# Side-chain replacements in a minibinder against tRNA (guanine-N(7)-)-methyltransferase

The binder covers a surface of the Heliobacteriaceae tRNA (guanine-N(7)-)-methyltransferase formed by a helix, neighbouring strands and adjoining loops. All structures and binding outcomes here are computed predictions, not measurements.

Target sequence: MSGSLSGVQNDSNKERGSTMRLRRIAGTKEKIVQHTNYLVLDPGHWRGRWDEFFEQRRTGTLAVRRPLYLELGIGRGTFITTMATRSTDVNWLGAELREEVLLEAIEKANAGEMPNLAFLWIDIERIAELFAPGEVDRIYLHFSDPWPKKRQAKRRLTHPRFLERYKQFLRPGGEIYLKSDNRDLFDFSLTSLADHGFSLTEVSYDWHGERKTSDEAEVMTEYERRFVGMNMPIHRCVAVNLSPAAEPR

Starting binder, 93 residues: MSRAVRRAYRRLLRRALREARRNGASFVSLRRKFYEVKMPDKTVKIYVYEFRFRTRDGRPLRIILQIIETTPRGQPARVRARLRARLAPRPRR

Folding the sequences together gives this model.
């Protein structure tokens, strides 16, 4: 299995981007680069060609078009690695900037063979650079930072500026799946999505108390299990990217 | 539901039915959702109507109506409404 080996310098240049609160440990960047099975070293090279990237890892032949799902902020990788194992006909990309968290996700992925999974070491501010228009079919936003102060609102991943970037590459009719443990962020996200070109097709303020069986409904991170075990609700929504050109008379 | 929202719904419904007629499509189902989001500076009510139709040759046609009523604190409500129609490729199974 040969992945892209170029782009290591670019990954290093981005280690100072927008961050979660986890501390970096010395030597983590070197360990991440050593785990090249799942890390895409030159992800810009694959813009418009992600079908080719993943099909080469499956068959070594020209790409067959499959859905491309993107998780922004992957945590320790429990969700994305489980979904990649369950949905083998879907290509999964996970974007994460924090070195500690990314390394843990890569090591988790190394426990299996998932040709349909790869990771991006990138600041989400730059995520649109990696995709052609309409190339992504679904985006997952799970437990992103709430940035509770009004002056911090532009940092929220559901702020209108980010939604405009997602629309550059999320196909019309594509979806955003969102989970949050923070009610204020969730309420902000619902209104931001609805006001900026998305249609809310599913909304729950207590997903695990209300959910029906589904592939994603049974995937819980360790954090999520603790939260639910304390009778604290997880909020979830699904938003569909509305076509800007489809206003029938 | 307010008078303004009902008026927006009727306008969008007429457009949806014309779109379905243009595609020779028959009604299959309607799903209705209502969400109310109360924020410190405003209340936002979101009405979503997902109409499913099927063309004579079996293709799904989905028409989504979304109506958003925003009431800022101390100000009158404002309504925005959108319609999106999507004719899907023939289902494979």

The binder meets this surface with four strands. Its Val37, Met39, Val44 and Ile68 lie against the target helix, while Tyr35, Ile46 and Gln66 meet the target strand around Leu200. Binder Arg80 pairs with target Asp195, and binder Arg84 and Arg86 reach the loops. Each variant is made from, and compared with, the parent, meaning the best design so far.

(1) Arg22Phe, in the binder's first helix, is predicted to impair binding. Arg22 has no stable contact with the target, yet the variant cannot be placed reliably. The contacts do not explain the loss, and the starting design remains the parent.

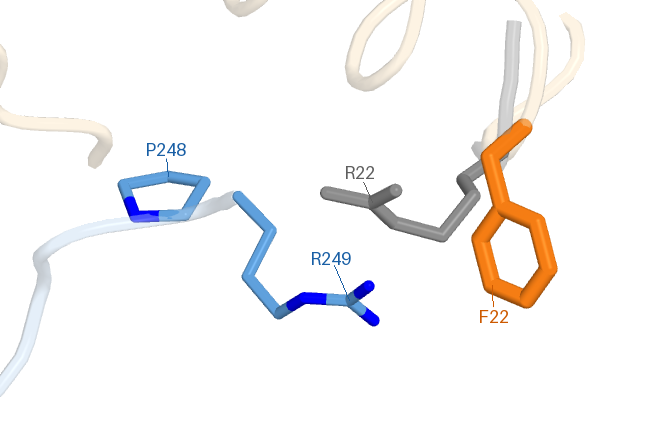
Arg22Phe laid onto the parent's pose near target Pro248 and Arg249, with the old side chain gray, the new one orange and target residues blue. Here and below, any dashes link polar atoms that lie close in one sampled model; the description keeps to bonds found in a majority of the models.

(2) Arg80Lys, on strand 4, underperforms in silico and is set aside. Arginine forms a salt bridge with target Asp195, whereas the lysine variant has no dependable bound position. Lysine keeps the charge, so this parent may rely on arginine's longer reach or broader hydrogen-bonding group.

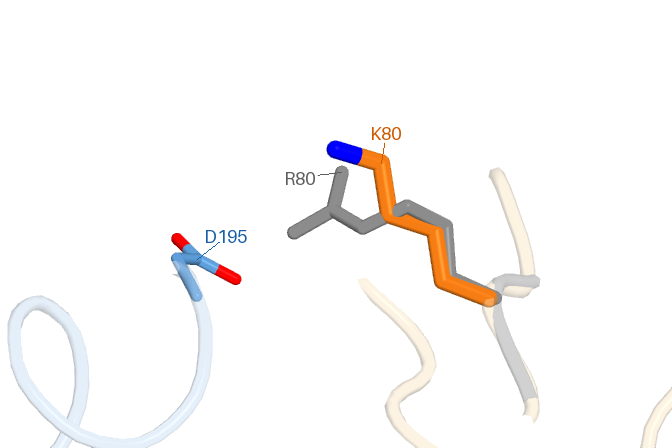
Arg80Lys laid onto the parent's pose, with target Asp195.

(3) With Gln66Phe, on strand 3, the design is expected to be a weaker binder. Glutamine hydrogen-bonds to the backbone of target Phe198 and Leu200 and rests against Ser199. A phenyl ring cannot make those bonds, which probably explains why the variant's placement is uncertain. Gln66 stays.

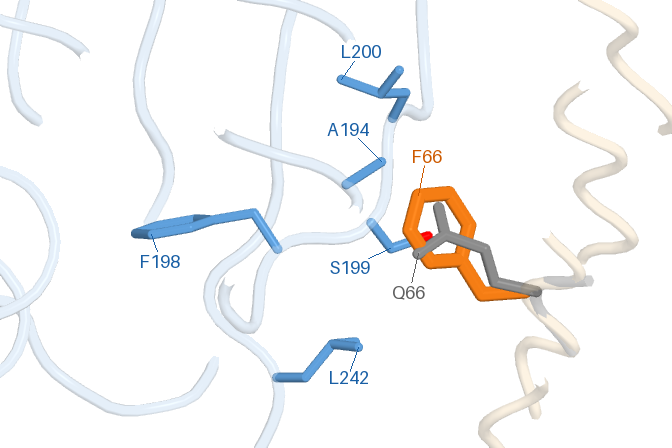
Gln66Phe overlaid on the parent's pose beside target Phe198, Ser199 and Leu200.

(4) Ile68Tyr, also on strand 3, is predicted to impair binding and is dropped. Isoleucine sits against Ala194 of the target helix; with tyrosine, no well-defined complex emerges. The ring may be too bulky for a site so close to the helix.

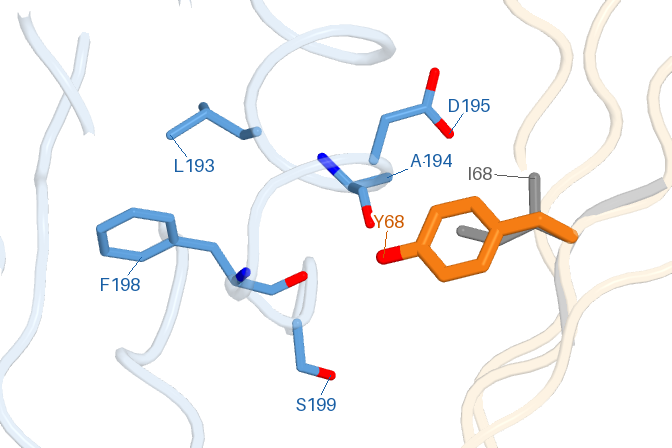
Ile68Tyr overlaid on the parent's pose near target Ala194, Asp195 and Phe198.

(5) Glu19Gln, in the first helix, leaves predicted binding about the same. Neither side chain holds a contact with the target, so removing the charge plausibly matters little. Binder Arg80 gains a hydrogen bond to the backbone of target Asp195 without evident benefit, and the parent stands.

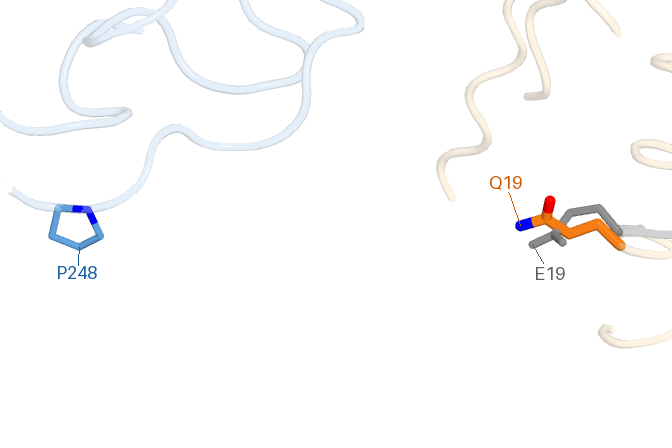
Glu19Gln, with target Pro248.

(6) The strand 2 replacement Ile46Val underperforms in silico and is not kept. Isoleucine nestles against target Leu200, and the valine variant finds no convincing placement. Removing a methyl group may loosen hydrophobic packing more than this particular parent can tolerate.

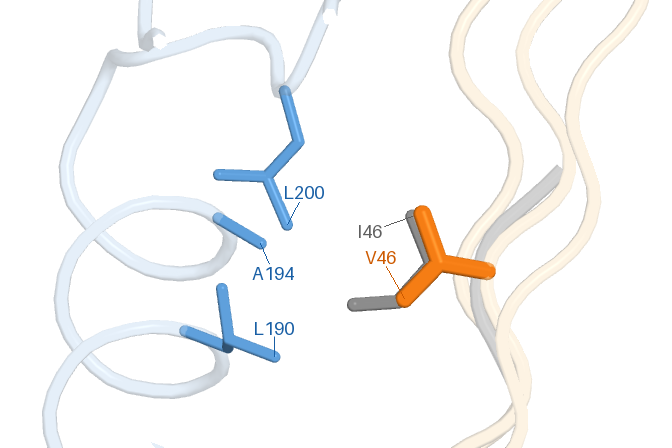
Ile46Val laid onto the parent's pose, with target Leu190, Ala194 and Leu200.

(7) Arg86Phe, on strand 4, is predicted to improve binding greatly. Arginine touches only target Pro172, whereas phenylalanine lies against Pro172, Gly173, Val240 and Leu242. Binder Ile64 also comes into contact with target Val240. This largely nonpolar patch appears to suit an aromatic ring much better than a flexible, charged side chain. The variant becomes the parent.

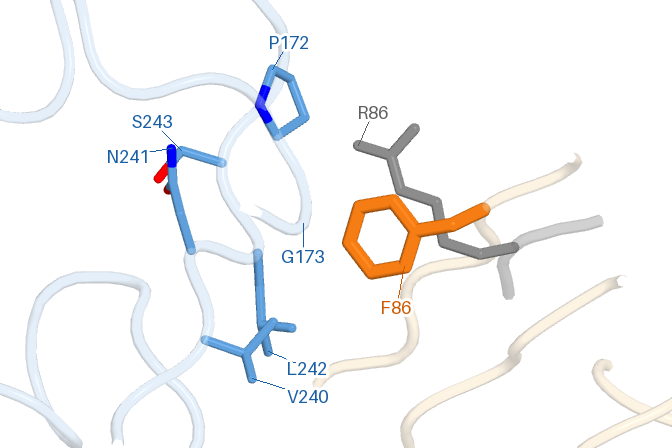
Arg86Phe among target Pro172, Gly173, Val240 and Leu242.

(8) Arg80Lys, now in the Phe86 background, performs on a par with the parent in silico and is not adopted. Lysine keeps the hydrogen bond to the backbone of target Asp195 but lacks the salt bridge, and binder Gln66 loses its bond to target Ser199. Compared with variant 2, the packing around Phe86 may make the interface less dependent on arginine.

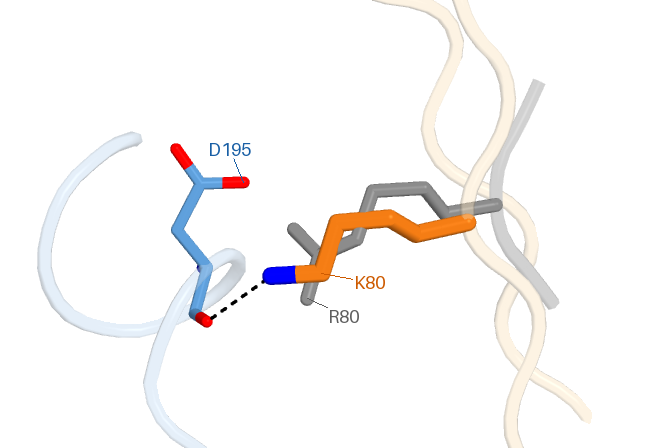
Arg80Lys beside target Asp195.

(9) Arg62Phe, on strand 3, is expected to give a weaker binder, so arginine stays. Arg62 grazes target Gly173, Thr201 and Val240, while the ring finds no lasting partner. Elsewhere, binder Lys33 gains packing and a backbone hydrogen bond at target Thr201, and binder Ile46 reaches target Ala194. However, binder Tyr35, Ile64 and Gln66 lose interactions with target Thr201, Val240 and Ser199, respectively, and these losses may outweigh the gains.

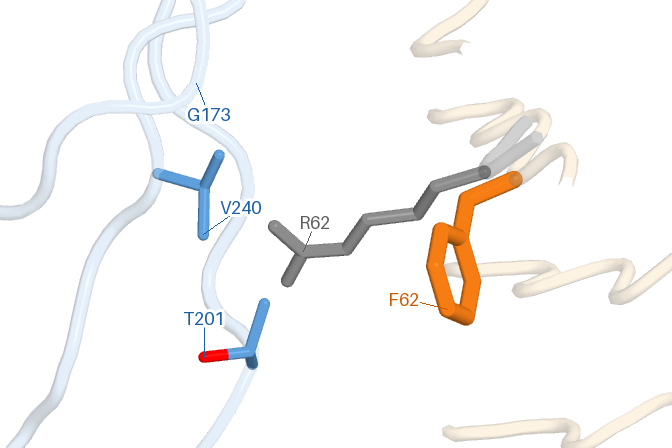
Arg62Phe, with target Gly173, Thr201 and Val240.

(10) Together, Tyr35Ile on strand 1 and Ile68Phe are predicted to impair binding severely, and both are discarded. In the parent, Tyr35 hydrogen-bonds to the backbone of target Leu200 and Thr201 and leans on Leu200 and Val203, while binder Ile68 meets target Ala194. The variant cannot be positioned with confidence. Lost tyrosine contacts, crowding at position 68, or both could be responsible.

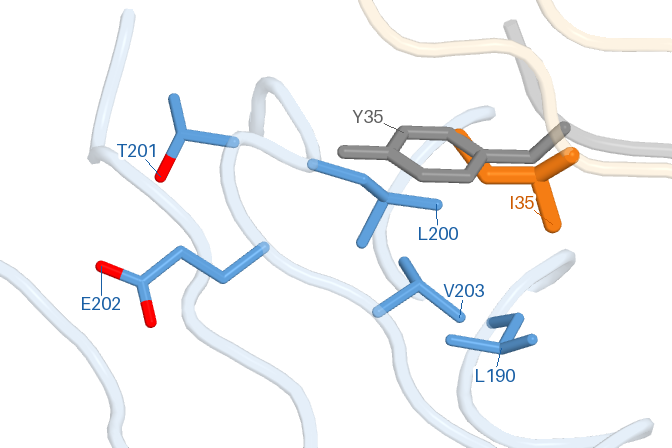
Tyr35Ile near target Leu200, Thr201 and Val203.

(11) Ile68Val outperforms the parent in silico and is carried forward. Isoleucine presses on target Ala194, whereas valine only brushes Ala194 and Asp195, and binder Ile46 now packs against that alanine. A smaller side chain may let the sheet settle against the helix, a reading consistent with the poor showing of the variants with rings here.

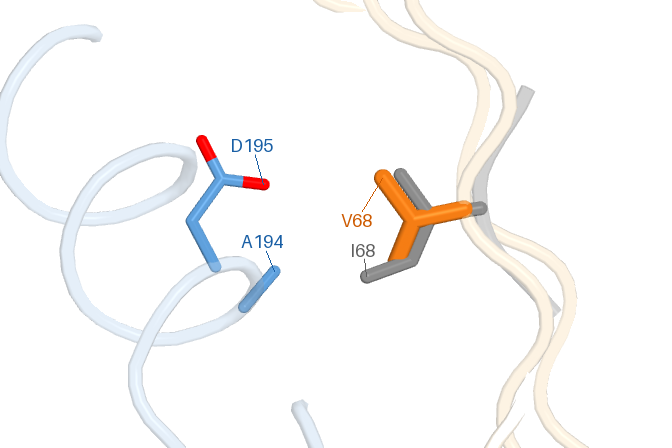
Ile68Val beside target Ala194 and Asp195.

(12) Arg80Lys in the Val68 parent makes no appreciable difference to predicted binding. Either side chain hydrogen-bonds to the backbone of target Asp195, suggesting that lysine is an adequate donor in this background. Binder Gln66 adds a bond to the backbone of target Ala194, but the parent is retained.

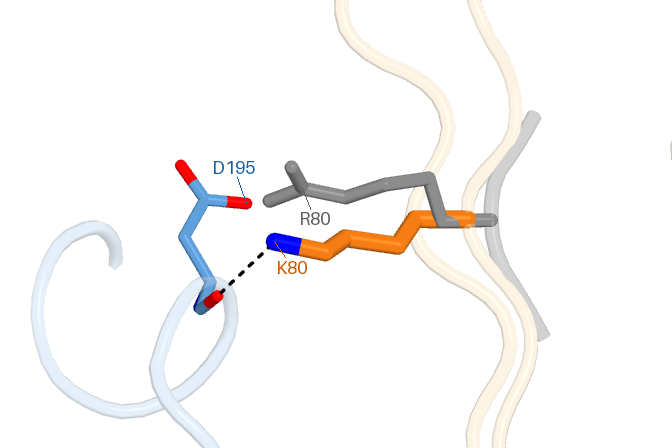
Arg80Lys, with target Asp195.

(13) The Tyr35Asp variant is expected to be a far weaker binder and is rejected. Tyrosine bonds to the backbone of target Leu200 and covers Leu200 and Val203. With aspartate, the binder sits differently, and the new residue forms a salt bridge with target Arg226 and touches Met230. A short, charged side chain probably cannot replace the ring on that nonpolar surface, and the new salt bridge evidently does not compensate.

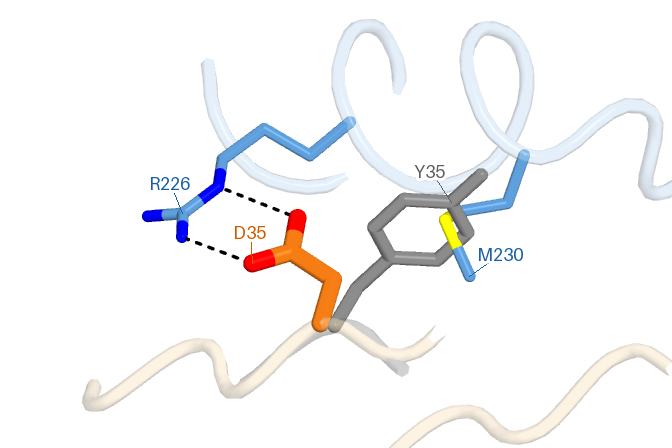
Tyr35Asp, with the parent laid onto the variant's pose near target Arg226 and Met230.

(14) Ile46Val, in the parent carrying Val68 and Phe86, is roughly neutral in silico and is not adopted. Valine keeps the contact with target Leu200 but gives up Ala194, and binder Arg82 loses its contact with target Leu242. This parent seems able to absorb a small packing loss that the starting design could not.

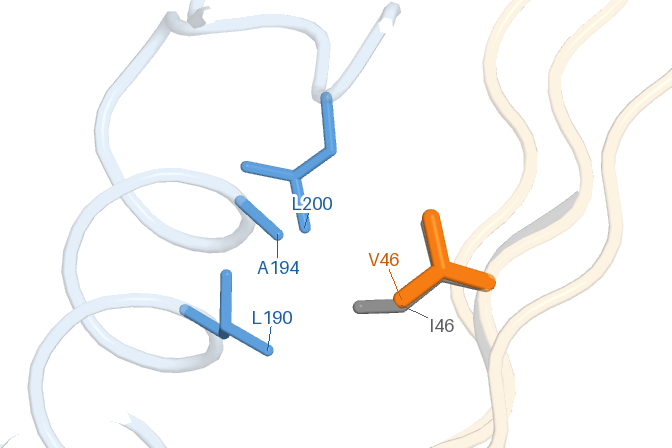
Ile46Val among target Leu190, Ala194 and Leu200.

(15) Arg80Val with Arg84Leu, both on strand 4, underperforms by a wide margin in silico, and neither is kept. Val80 loses the hydrogen bond to the backbone of target Asp195 and makes no stable contact in its place. Leu84 still touches target Leu242 and adds Pro172, but forfeits arginine's bonds to the backbone of Leu242 and Ser243. Lost hydrogen bonding is a plausible cause, though the effects of the two replacements cannot be separated.

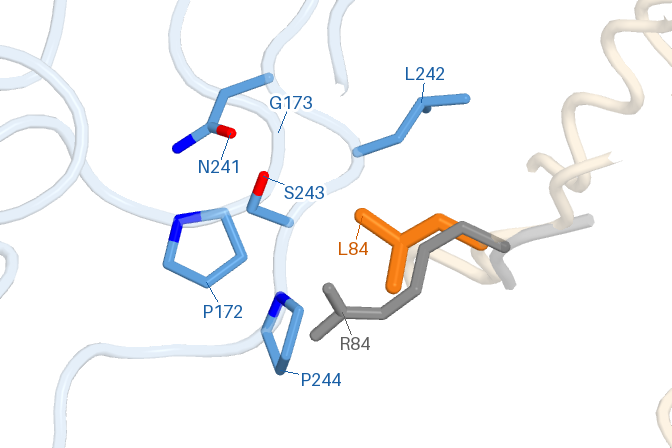
Arg84Leu near target Pro172, Leu242 and Ser243.

(16) Arg82Phe with Arg84Gly, on the same strand, is predicted to improve binding, and both are kept. Position 82 shifts its packing from target Gly197 and Leu242 to Asp195 and Gly197. Gly84 gives up the backbone bonds to target Leu242 and Ser243 and only skims Leu242. Binder Gln66 gains packing and a backbone hydrogen bond at target Ala194. The ring may fit well over the target's glycine, or less bulk at position 84 may ease the approach, but neither replacement is tested alone.

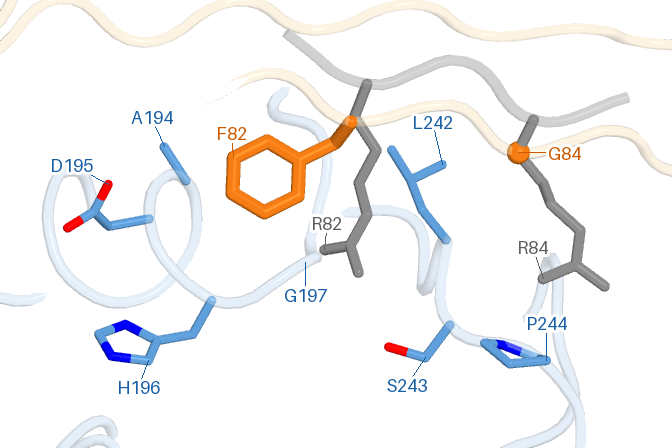
Arg82Phe and Arg84Gly, with target Ala194, Asp195, Gly197, Leu242 and Ser243.

Variant 16 is the best design overall. It carries Ile68Val, Arg82Phe, Arg84Gly and Arg86Phe, has a confidently modelled interface, and is expected to be a far stronger binder than the starting design.

Final sequence: MSRAVRRAYRRLLRRALREARRNGASFVSLRRKFYEVKMPDKTVKIYVYEFRFRTRDGRPLRIILQIVETTPRGQPARVRAFLGAFLAPRPRR

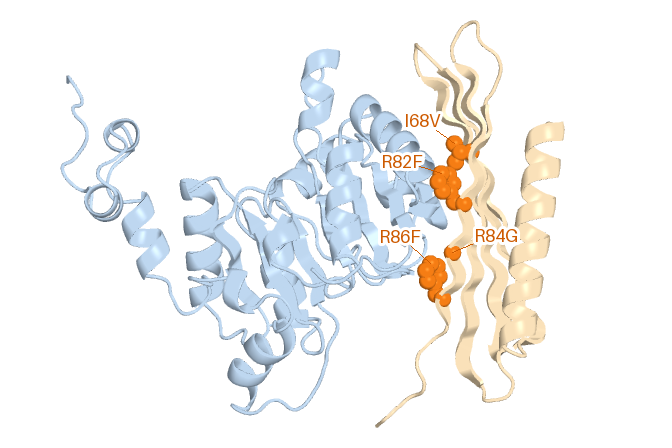
The whole final complex, with the target pale blue, the binder pale orange and side chains that differ from the start as orange spheres.

For this target, the predictions favor a largely hydrophobic sheet face with polar groups that reach the target's backbone. The clearest gain comes from phenylalanine at binder position 86, over target Pro172, Gly173, Val240 and Leu242. Binder Tyr35 and Gln66 combine packing with hydrogen bonds along the target strand around Leu200. Binder Val37, Met39, Val44 and Ile46 supply nonpolar cover for the target helix, and position 68 does best with the small valine. Position 80 appears to suit a long, basic hydrogen-bond donor facing target Asp195, while binder Phe82 and Gly84 are favored as a pair.

The predictions disfavor aromatic rings at binder positions 22, 62, 66 and 68, aspartate at 35, and aliphatic residues at 80 and 84 together. Even the conservative Arg80Lys and Ile46Val are tolerated only in parents that already have better modelled packing elsewhere.